# Editing a minibinder against a Streptomyces protease

Target, the extracellular small neutral protease of Streptomyces sp. MZ04: MSPHRLKTLLVAFGLTPLACLAFTQNSVFASQDDSGTGVRVITYDTRGAAEYRAAIDQGAKEWNASVKSIRLEPGTPADITAHADSGWPHAEPSGLGTGRFVMGEQAVDDGHDATRIAAHELGHILGLPDNRTGRCEDLMSGASAGTGCTSSRPSDAEATTVDAKFSAG

Starting minibinder: SFEEALELAETLDFEGVFAGMSFEEAYEVFKEIKERHAAGELGWTAEDWEEFKATYQRYRARALALSDEPDWH

Computed backbone of the complex, before any changes:
Amino acid sequence: MSPHRLKTLLVAFGLTPLACLAFTQNSVFASQDDSGTGVRVITYDTRGAAEYRAAIDQGAKEWNASVKSIRLEPGTPADITAHADSGWPHAEPSGLGTGRFVMGEQAVDDGHDATRIAAHELGHILGLPDNRTGRCEDLMSGASAGTGCTSSRPSDAEATTVDAKFSAG
Amino acid sequence: SFEEALELAETLDFEGVFAGMSFEEAYEVFKEIKERHAAGELGWTAEDWEEFKATYQRYRARALALSDEPDWH
Repeated sequence: MSPHRLKTLLVAFGLTPLACLAFTQNSVFASQDDSGTGVRVITYDTRGAAEYRAAIDQGAKEWNASVKSIRLEPGTPADITAHADSGWPHAEPSGLGTGRFVMGEQAVDDGHDATRIAAHELGHILGLPDNRTGRCEDLMSGASAGTGCTSSRPSDAEATTVDAKFSAG
Repeated sequence: SFEEALELAETLDFEGVFAGMSFEEAYEVFKEIKERHAAGELGWTAEDWEEFKATYQRYRARALALSDEPDWH
């Protein structure tokens, strides 16, 4: 009953009359805790992002579908704040998984996909540098993939790199 | 000039608006016309706005393809 430290596979023995030992409960409740050895929850706040809140929420959803080490959730106090401005998008990390970023209206006006912009800037906060390959499948290629690129999903390599950064910590 | 660009926009001659402009000039013109449309000053339909925006974006895409100009990152 006590959902504790360890799971489940607490050692109980000698119970031949009861089938419950075969299940050894290893998988039950063992990982209900998301402390320092589990998934890190990173909160984000889009109240400063004007019309881009939905694009940012979708970008966060794409990251959550792609990585295992962290989970982006709306919330306050926020680890990440999102903003909007008339200039170019950019990110200002203040530590791994913390910082601020700006949805720059000029990139949207040029025809770049707002969800891709948001996911790209989140990638910077999650520790990725620019990687301007020109390929649409590379989220950190950013604008170099052209305005016809609407992918907002990190590549497998990008997701693996983020998971490595957050697991090493 | 901006006044020439505005006259072309007001008469729905979107193809001429950005002719001969630098990237910086074209975006400043686009922003100003966007603000006037948002304020209702141009009398444009939603279709007029979408055509103007698409015209700017085609101009920008062609200009970017001919240049190594940095974009957002």

All structures and binding effects described here were predicted by computation, not measured.

## Candidate 1: Y27R+F30N+R60F

In the starting binder, Tyr27 lay against the target's Gln106 and hydrogen-bonded to its Asp109. Binder Phe30 also touched Asp109, and Arg60 formed a salt bridge with target Asp110.

The candidate ranked worse and was dropped. It had no reliable predicted placement, so any explanation is tentative, but it gave up both aromatic rings at Asp109 and a charge partner for Asp110.

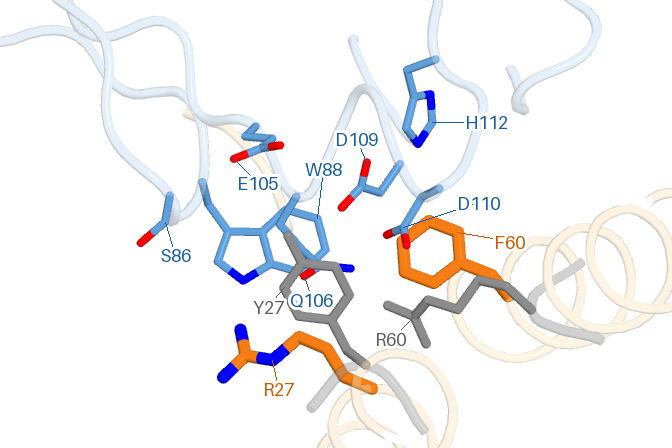
Y27R and R60F near target Gln106, Asp109 and Asp110, with old side chains gray, new ones orange and target residues blue. Throughout, dashed lines are the polar contacts of just the one model drawn; a bond that most other predictions lack is treated as absent in the text.

## Candidate 2: Y27H+Q57R+L64W+D71P

Besides Tyr27, this changed binder Gln57, which hydrogen-bonded to the backbone of target Asp109, and Leu64, which had no lasting contact. Binder Asp71 touched target Trp88 and Ala143 but sat near the like-charged Asp110.

It ranked better and became the best design so far. His27 kept the Asp109 bond, Arg57 also reached the backbone of target Val108, and Trp64 met Trp88 and bonded to Asp110. Pro71 preserved the old packing without the negative charge. Added bonds and reduced repulsion may both have helped, though no edit was isolated.

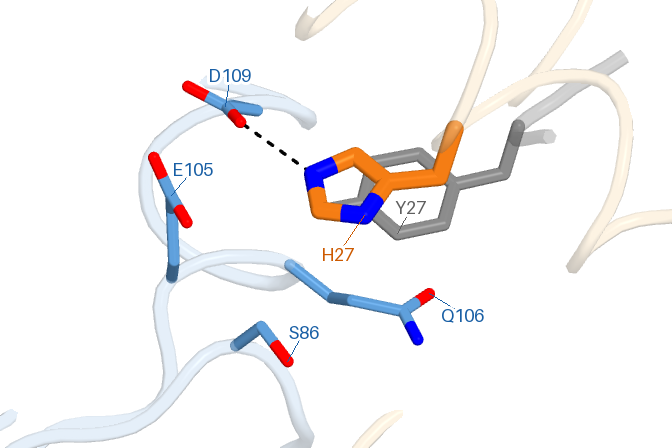
Y27H beside target Glu105, Gln106 and Asp109.

## Candidate 3: T11S+K31R+L66A

Binder Lys31 rested against target Glu105, while Thr11 and Leu66 made no persistent target contact.

This also ranked better, and all three edits were carried forward. Arg31 formed a salt bridge with Glu105 and touched target Ser86, whereas Ser11 and Ala66 stayed off the interface. Arginine's long reach and broad charged tip offer the likeliest explanation, although the other edits could have acted through the fold.

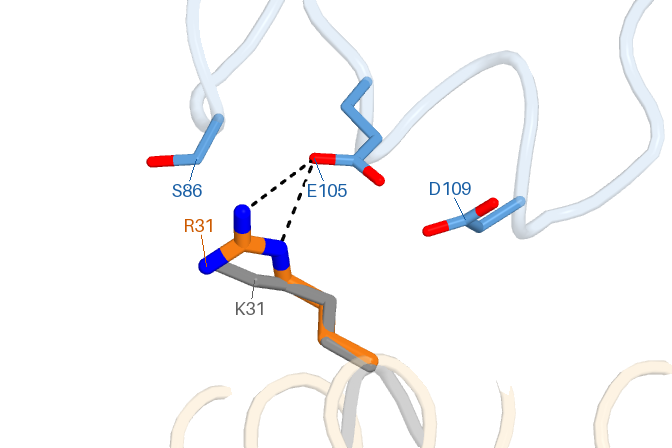
K31R beside target Ser86, Glu105 and Asp109.

## Candidate 4: H27N+R31N+K34H+P70T

Binder His27 bonded to target Asp109, Arg31 paired with Glu105, and Lys34 bridged both acids. Pro70, in the binder's tail, only grazed target Arg132 and Ser144.

The result ranked far worse, and no dependable complex emerged. Removing positive charges that faced an acidic helix was a plausible cause.

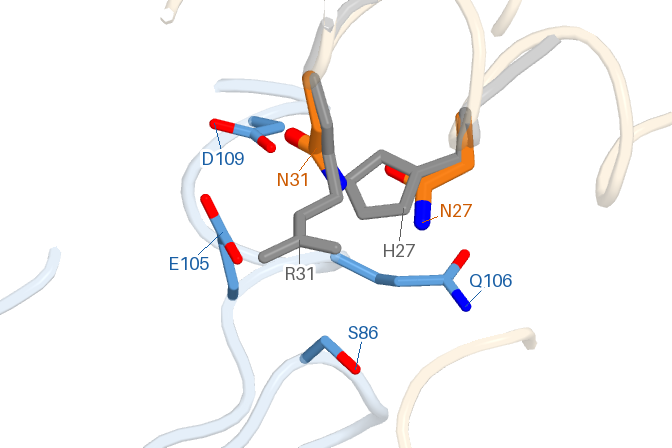
H27N and R31N laid onto the earlier design's pose, near target Glu105, Gln106 and Asp109.

## Candidate 5: H27S+R31S

Serine replaced the binder residues that met target Gln106 and Asp109 (His27) and Ser86 and Glu105 (Arg31).

The pair ranked far worse. Ser27 merely brushed Gln106, and Ser31 held no contact. Serine can hydrogen-bond, but here it was probably too short to reach the acids.

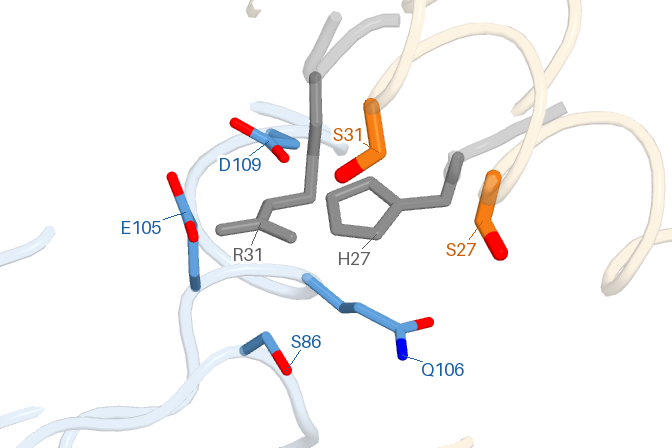
H27S and R31S opposite target Ser86, Glu105, Gln106 and Asp109.

## Candidate 6: Y56H+R60K+E69W+W72I

Binder Tyr56 touched target Asp109, Arg60 bonded to Gln106 and Asp110, and Glu69 had no regular partner. Trp72 nestled among target residues including Trp88, Pro89, His112, Ile117 and His120.

This combination ranked far worse and could not be placed with confidence. Isoleucine may have filled the Trp72 pocket poorly, but the other edits could also have been responsible.

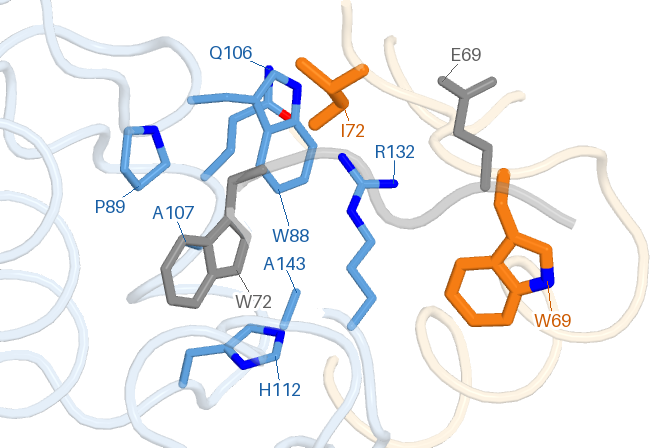
W72I and E69W laid onto the earlier design's pose, near target Trp88, Pro89, His112 and Arg132.

## Candidate 7: H27Y+R57Q+W64R

Two edits restored starting residues, replacing His27 at target Asp109 and Arg57 at the Val108 and Asp109 backbone. The third replaced Trp64, which touched target Trp88 and Asp110.

It ranked worse. Tyr27 kept the Asp109 bond, but Gln57 missed Val108, and Arg64 traded Trp88 packing for a salt bridge with Asp110. The unedited Arg31 also lost Glu105. The new charge pair apparently did not offset these losses.

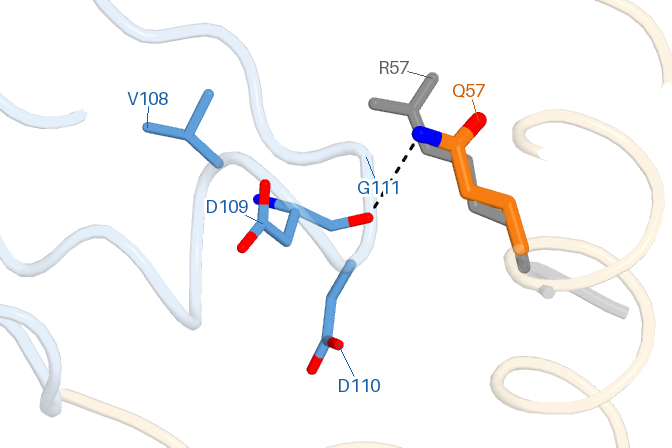
R57Q beside target Val108, Asp109, Asp110 and Gly111.

## Candidate 8: H27Q+F30M

Binder His27 and Phe30 both lay against target Asp109, with His27 also hydrogen-bonding to it.

Replacing them ranked far worse. Met30 still touched Asp109, but Gln27 bonded only to target Gln106, and the bridge from Arg31 to Glu105 vanished. The rigid rings may have helped seat this whole binder helix.

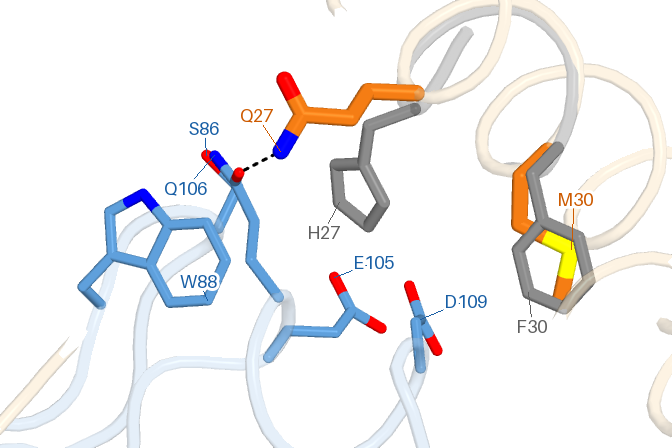
H27Q and F30M near target Glu105, Gln106 and Asp109.

## Candidate 9: R57I+R60Y+W64K+P70W

Binder Arg57 bonded to the target backbone, Arg60 and Trp64 both engaged target Asp110, and Pro70 skimmed Arg132.

The candidate ranked far worse, with no trustworthy bound arrangement. Isoleucine's side chain cannot donate hydrogen bonds, and bulky rings at 60 and 70 may have been hard to accommodate.

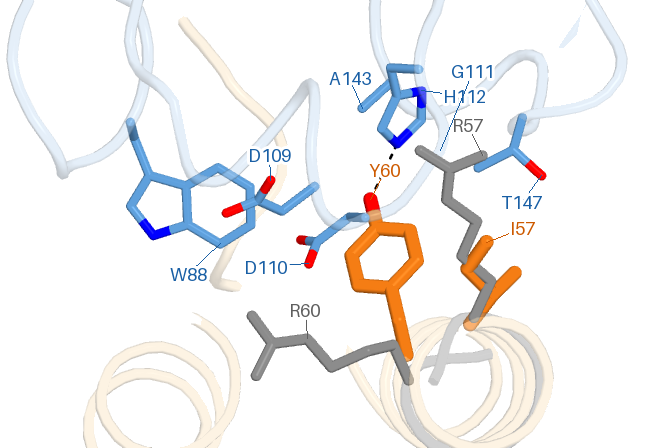
R60Y and R57I near target Asp109, Asp110 and Gly111.

## Candidate 10: P70H+W72Y

Binder Pro70 sat at the edge of the interface, while Trp72 filled the pocket lined by target Trp88, His112 and His120.

The ranking was about the same, and the edits were not kept. His70 found no stable partner, and of the pocket contacts Tyr72 retained only Trp88. The contacts do not explain why so large a loss cost so little.

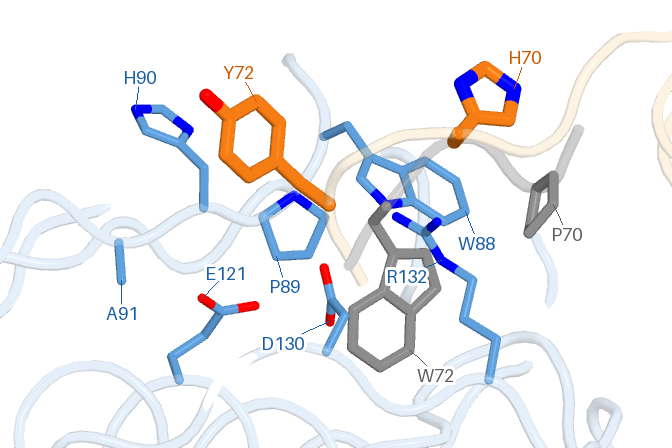
W72Y and P70H near target Trp88, Pro89, Asp130 and Arg132.

## Candidate 11: R31K+W64F

Binder Arg31 paired with target Glu105, and Trp64 contacted Trp88 and Asp110.

Though chemically conservative, these edits ranked far worse. Lys31 touched Glu105 without a salt bridge, and Phe64 kept no target contact. Both losses could have mattered; an equal charge did not guarantee the same pairing.

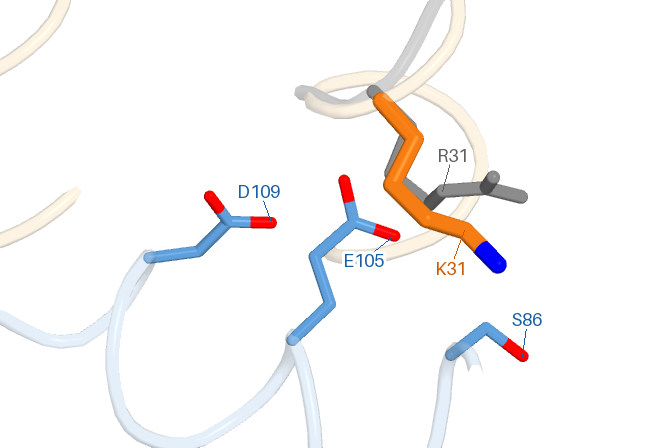
R31K beside target Ser86, Glu105 and Asp109.

## Candidate 12: K34H+Y56N+R60Q

Binder Lys34 bridged target Glu105 and Asp109, Tyr56 lay on Asp109, and Arg60 paired with Asp110.

This ranked far worse, and its position on the target was uncertain. As in candidate 4, a mostly neutral histidine probably could not substitute for Lys34, though neither candidate tested that edit alone.

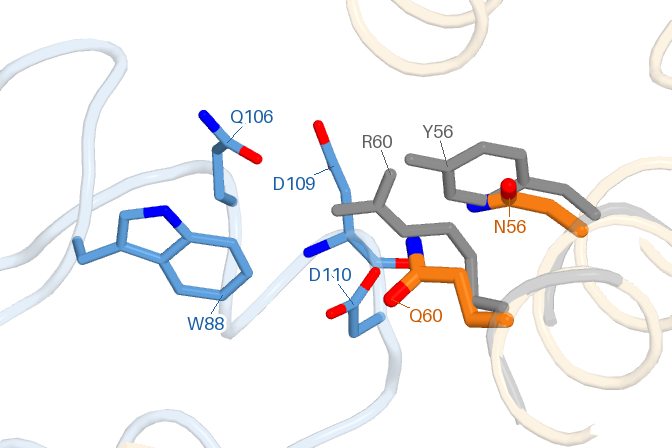
R60Q and Y56N laid onto the earlier design's pose, near target Gln106, Asp109 and Asp110.

## Candidate 13: H27F+R31Y+P70A+P71D

Binder His27 and Arg31 engaged target Asp109 and Glu105. In the tail, Pro70 lightly touched target Arg132, and Pro71 rested on Trp88.

The set ranked far worse and yielded no convincing complex. Phenylalanine lacks a side-chain hydrogen-bond donor, tyrosine lacks a positive charge, and Asp71 may have restored the repulsion with target Asp110.

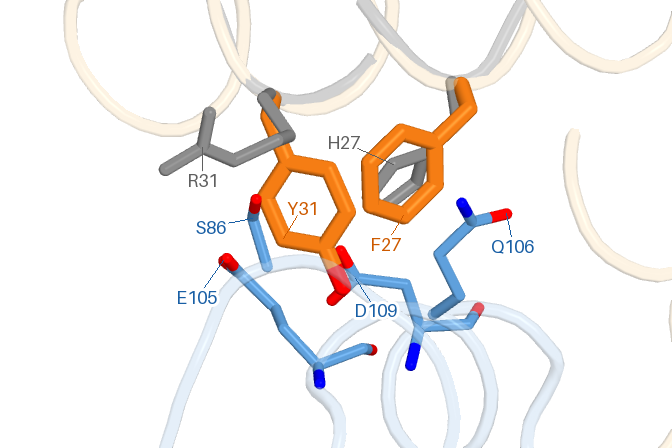
R31Y and H27F laid onto the earlier design's pose, near target Ser86, Glu105, Gln106 and Asp109.

## Candidate 14: R57K+H73N

Binder Arg57 bonded to the backbone of target Val108 and Asp109. The terminal His73 bonded through its own backbone to target His120 and His124, and touched Asp130 and Arg132.

The outcome was a far worse ranking. Lys57 only touched target Gly111, while Asn73 lost His124 but gained a bond to Asp130. Lysine's compact tip may have been unable to span neighboring backbone carbonyls as arginine did.

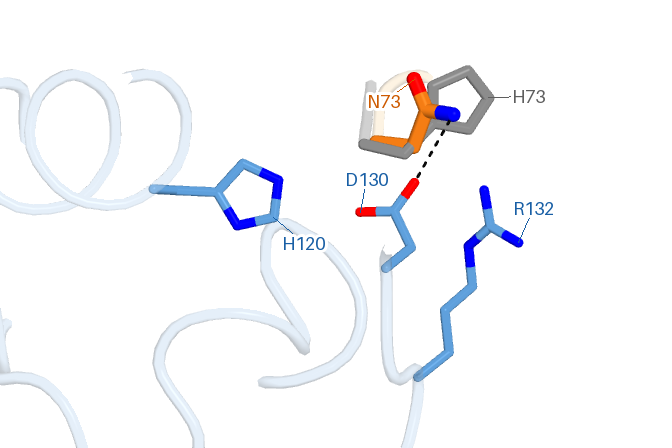
H73N beside target His120, Asp130 and Arg132.

## Candidate 15: F30M+R57A

Binder Phe30 touched target Asp109, and Arg57 lay over Asp110 and Gly111 while making its backbone bonds.

These edits ranked far worse. Met30 kept its contact, but Ala57 scarcely reached Asp110. The missing backbone bonds were the more visible cause, although F30M also appeared in candidate 8 and may have contributed.

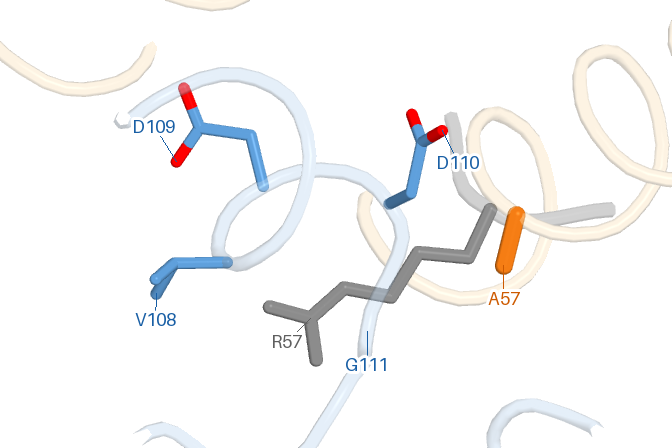
R57A opposite target Val108, Asp109, Asp110 and Gly111.

## Candidate 16: R60S+W64L

Binder Arg60 bonded to target Gln106 and formed a salt bridge with Asp110. One helical turn away, Trp64 touched Trp88 and bonded to Asp110.

The candidate ranked far better and became the best design so far. Ser60 hydrogen-bonded to Asp110, and Leu64, the starting residue, now lay against Trp88. Elsewhere, binder Phe23 gained contact with Trp88 and Gln106, and His27 added a bond to Gln106. Trimming two bulky neighbors may have let the helices settle closer, outweighing the lost salt bridge. Earlier replacements at 60 had all been larger than serine and had come with other edits.

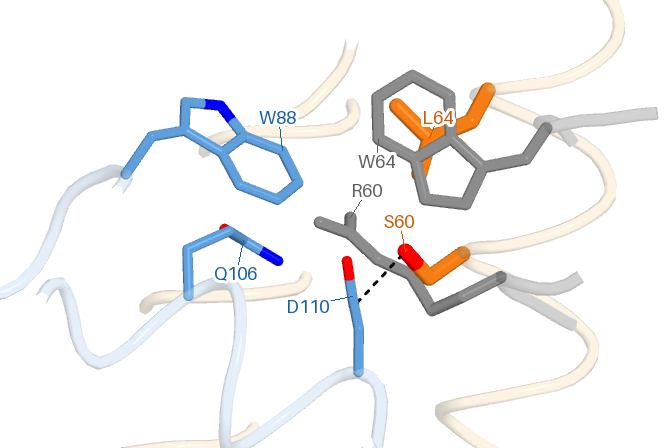
R60S and W64L beside target Trp88, Gln106 and Asp110.

## Candidate 17: F23L+R31K

Binder Phe23 now lay against target Trp88 and Gln106, and Arg31 still paired with Glu105.

It ranked worse and was set aside. Leu23 and Lys31 made only glancing contacts, and Arg57 lost its bond to target Val108. Leucine probably covered less of Trp88, and lysine again formed no salt bridge.

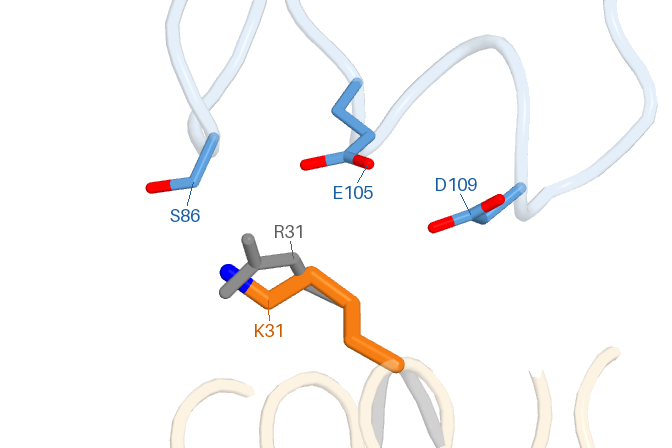
R31K near target Ser86, Glu105 and Asp109, with the old binder laid onto the new pose.

## The final design

Candidate 16 was the best overall, ranking far better than the start with a confidently predicted interface. It carried T11S+Y27H+K31R+Q57R+R60S+L66A+D71P.

Final sequence: SFEEALELAESLDFEGVFAGMSFEEAHEVFREIKERHAAGELGWTAEDWEEFKATYRRYSARALAASDEPPWH

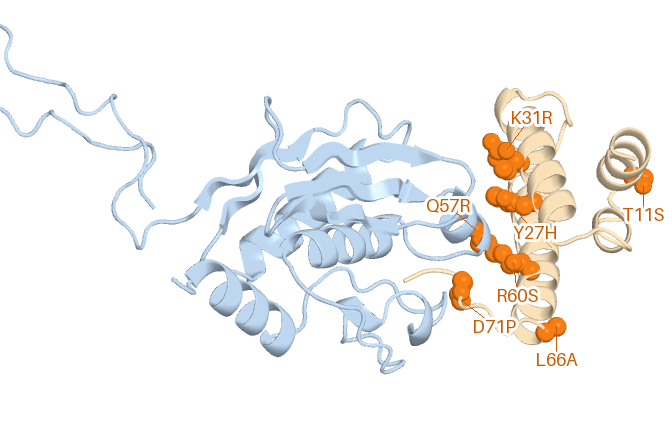
The final complex, with the target pale blue, the binder pale orange and side chains that differ from the start as orange spheres.

## What this target wants

The predictions favor a binder that complements the acidic stretch from target Glu105 to Asp110. On one binder helix, that means arginine at 31 for Glu105, lysine at 34 for Glu105 and Asp109, and a hydrogen-bonding ring at 27, preferably histidine, with Phe30 alongside. On the next helix, they favor Tyr56 against Asp109 and arginine at 57 for the Val108 and Asp109 backbone.

Around target Trp88 and Asp110, fit appears to matter more than added charge: a small hydrogen-bonding Ser60 together with Leu64, and Phe23 against Trp88. In the tail, Pro71 avoids a like charge, Trp72 fills the pocket and His73 meets target Asp130, although tyrosine at 72 was tolerated alongside P70H.

The predictions disfavor short side chains at 27, 31 and 57, lysine in place of either arginine, loss of the charge at 34, and bulk at both 60 and 64. Because every candidate combined edits, these preferences are inferred from patterns across candidates.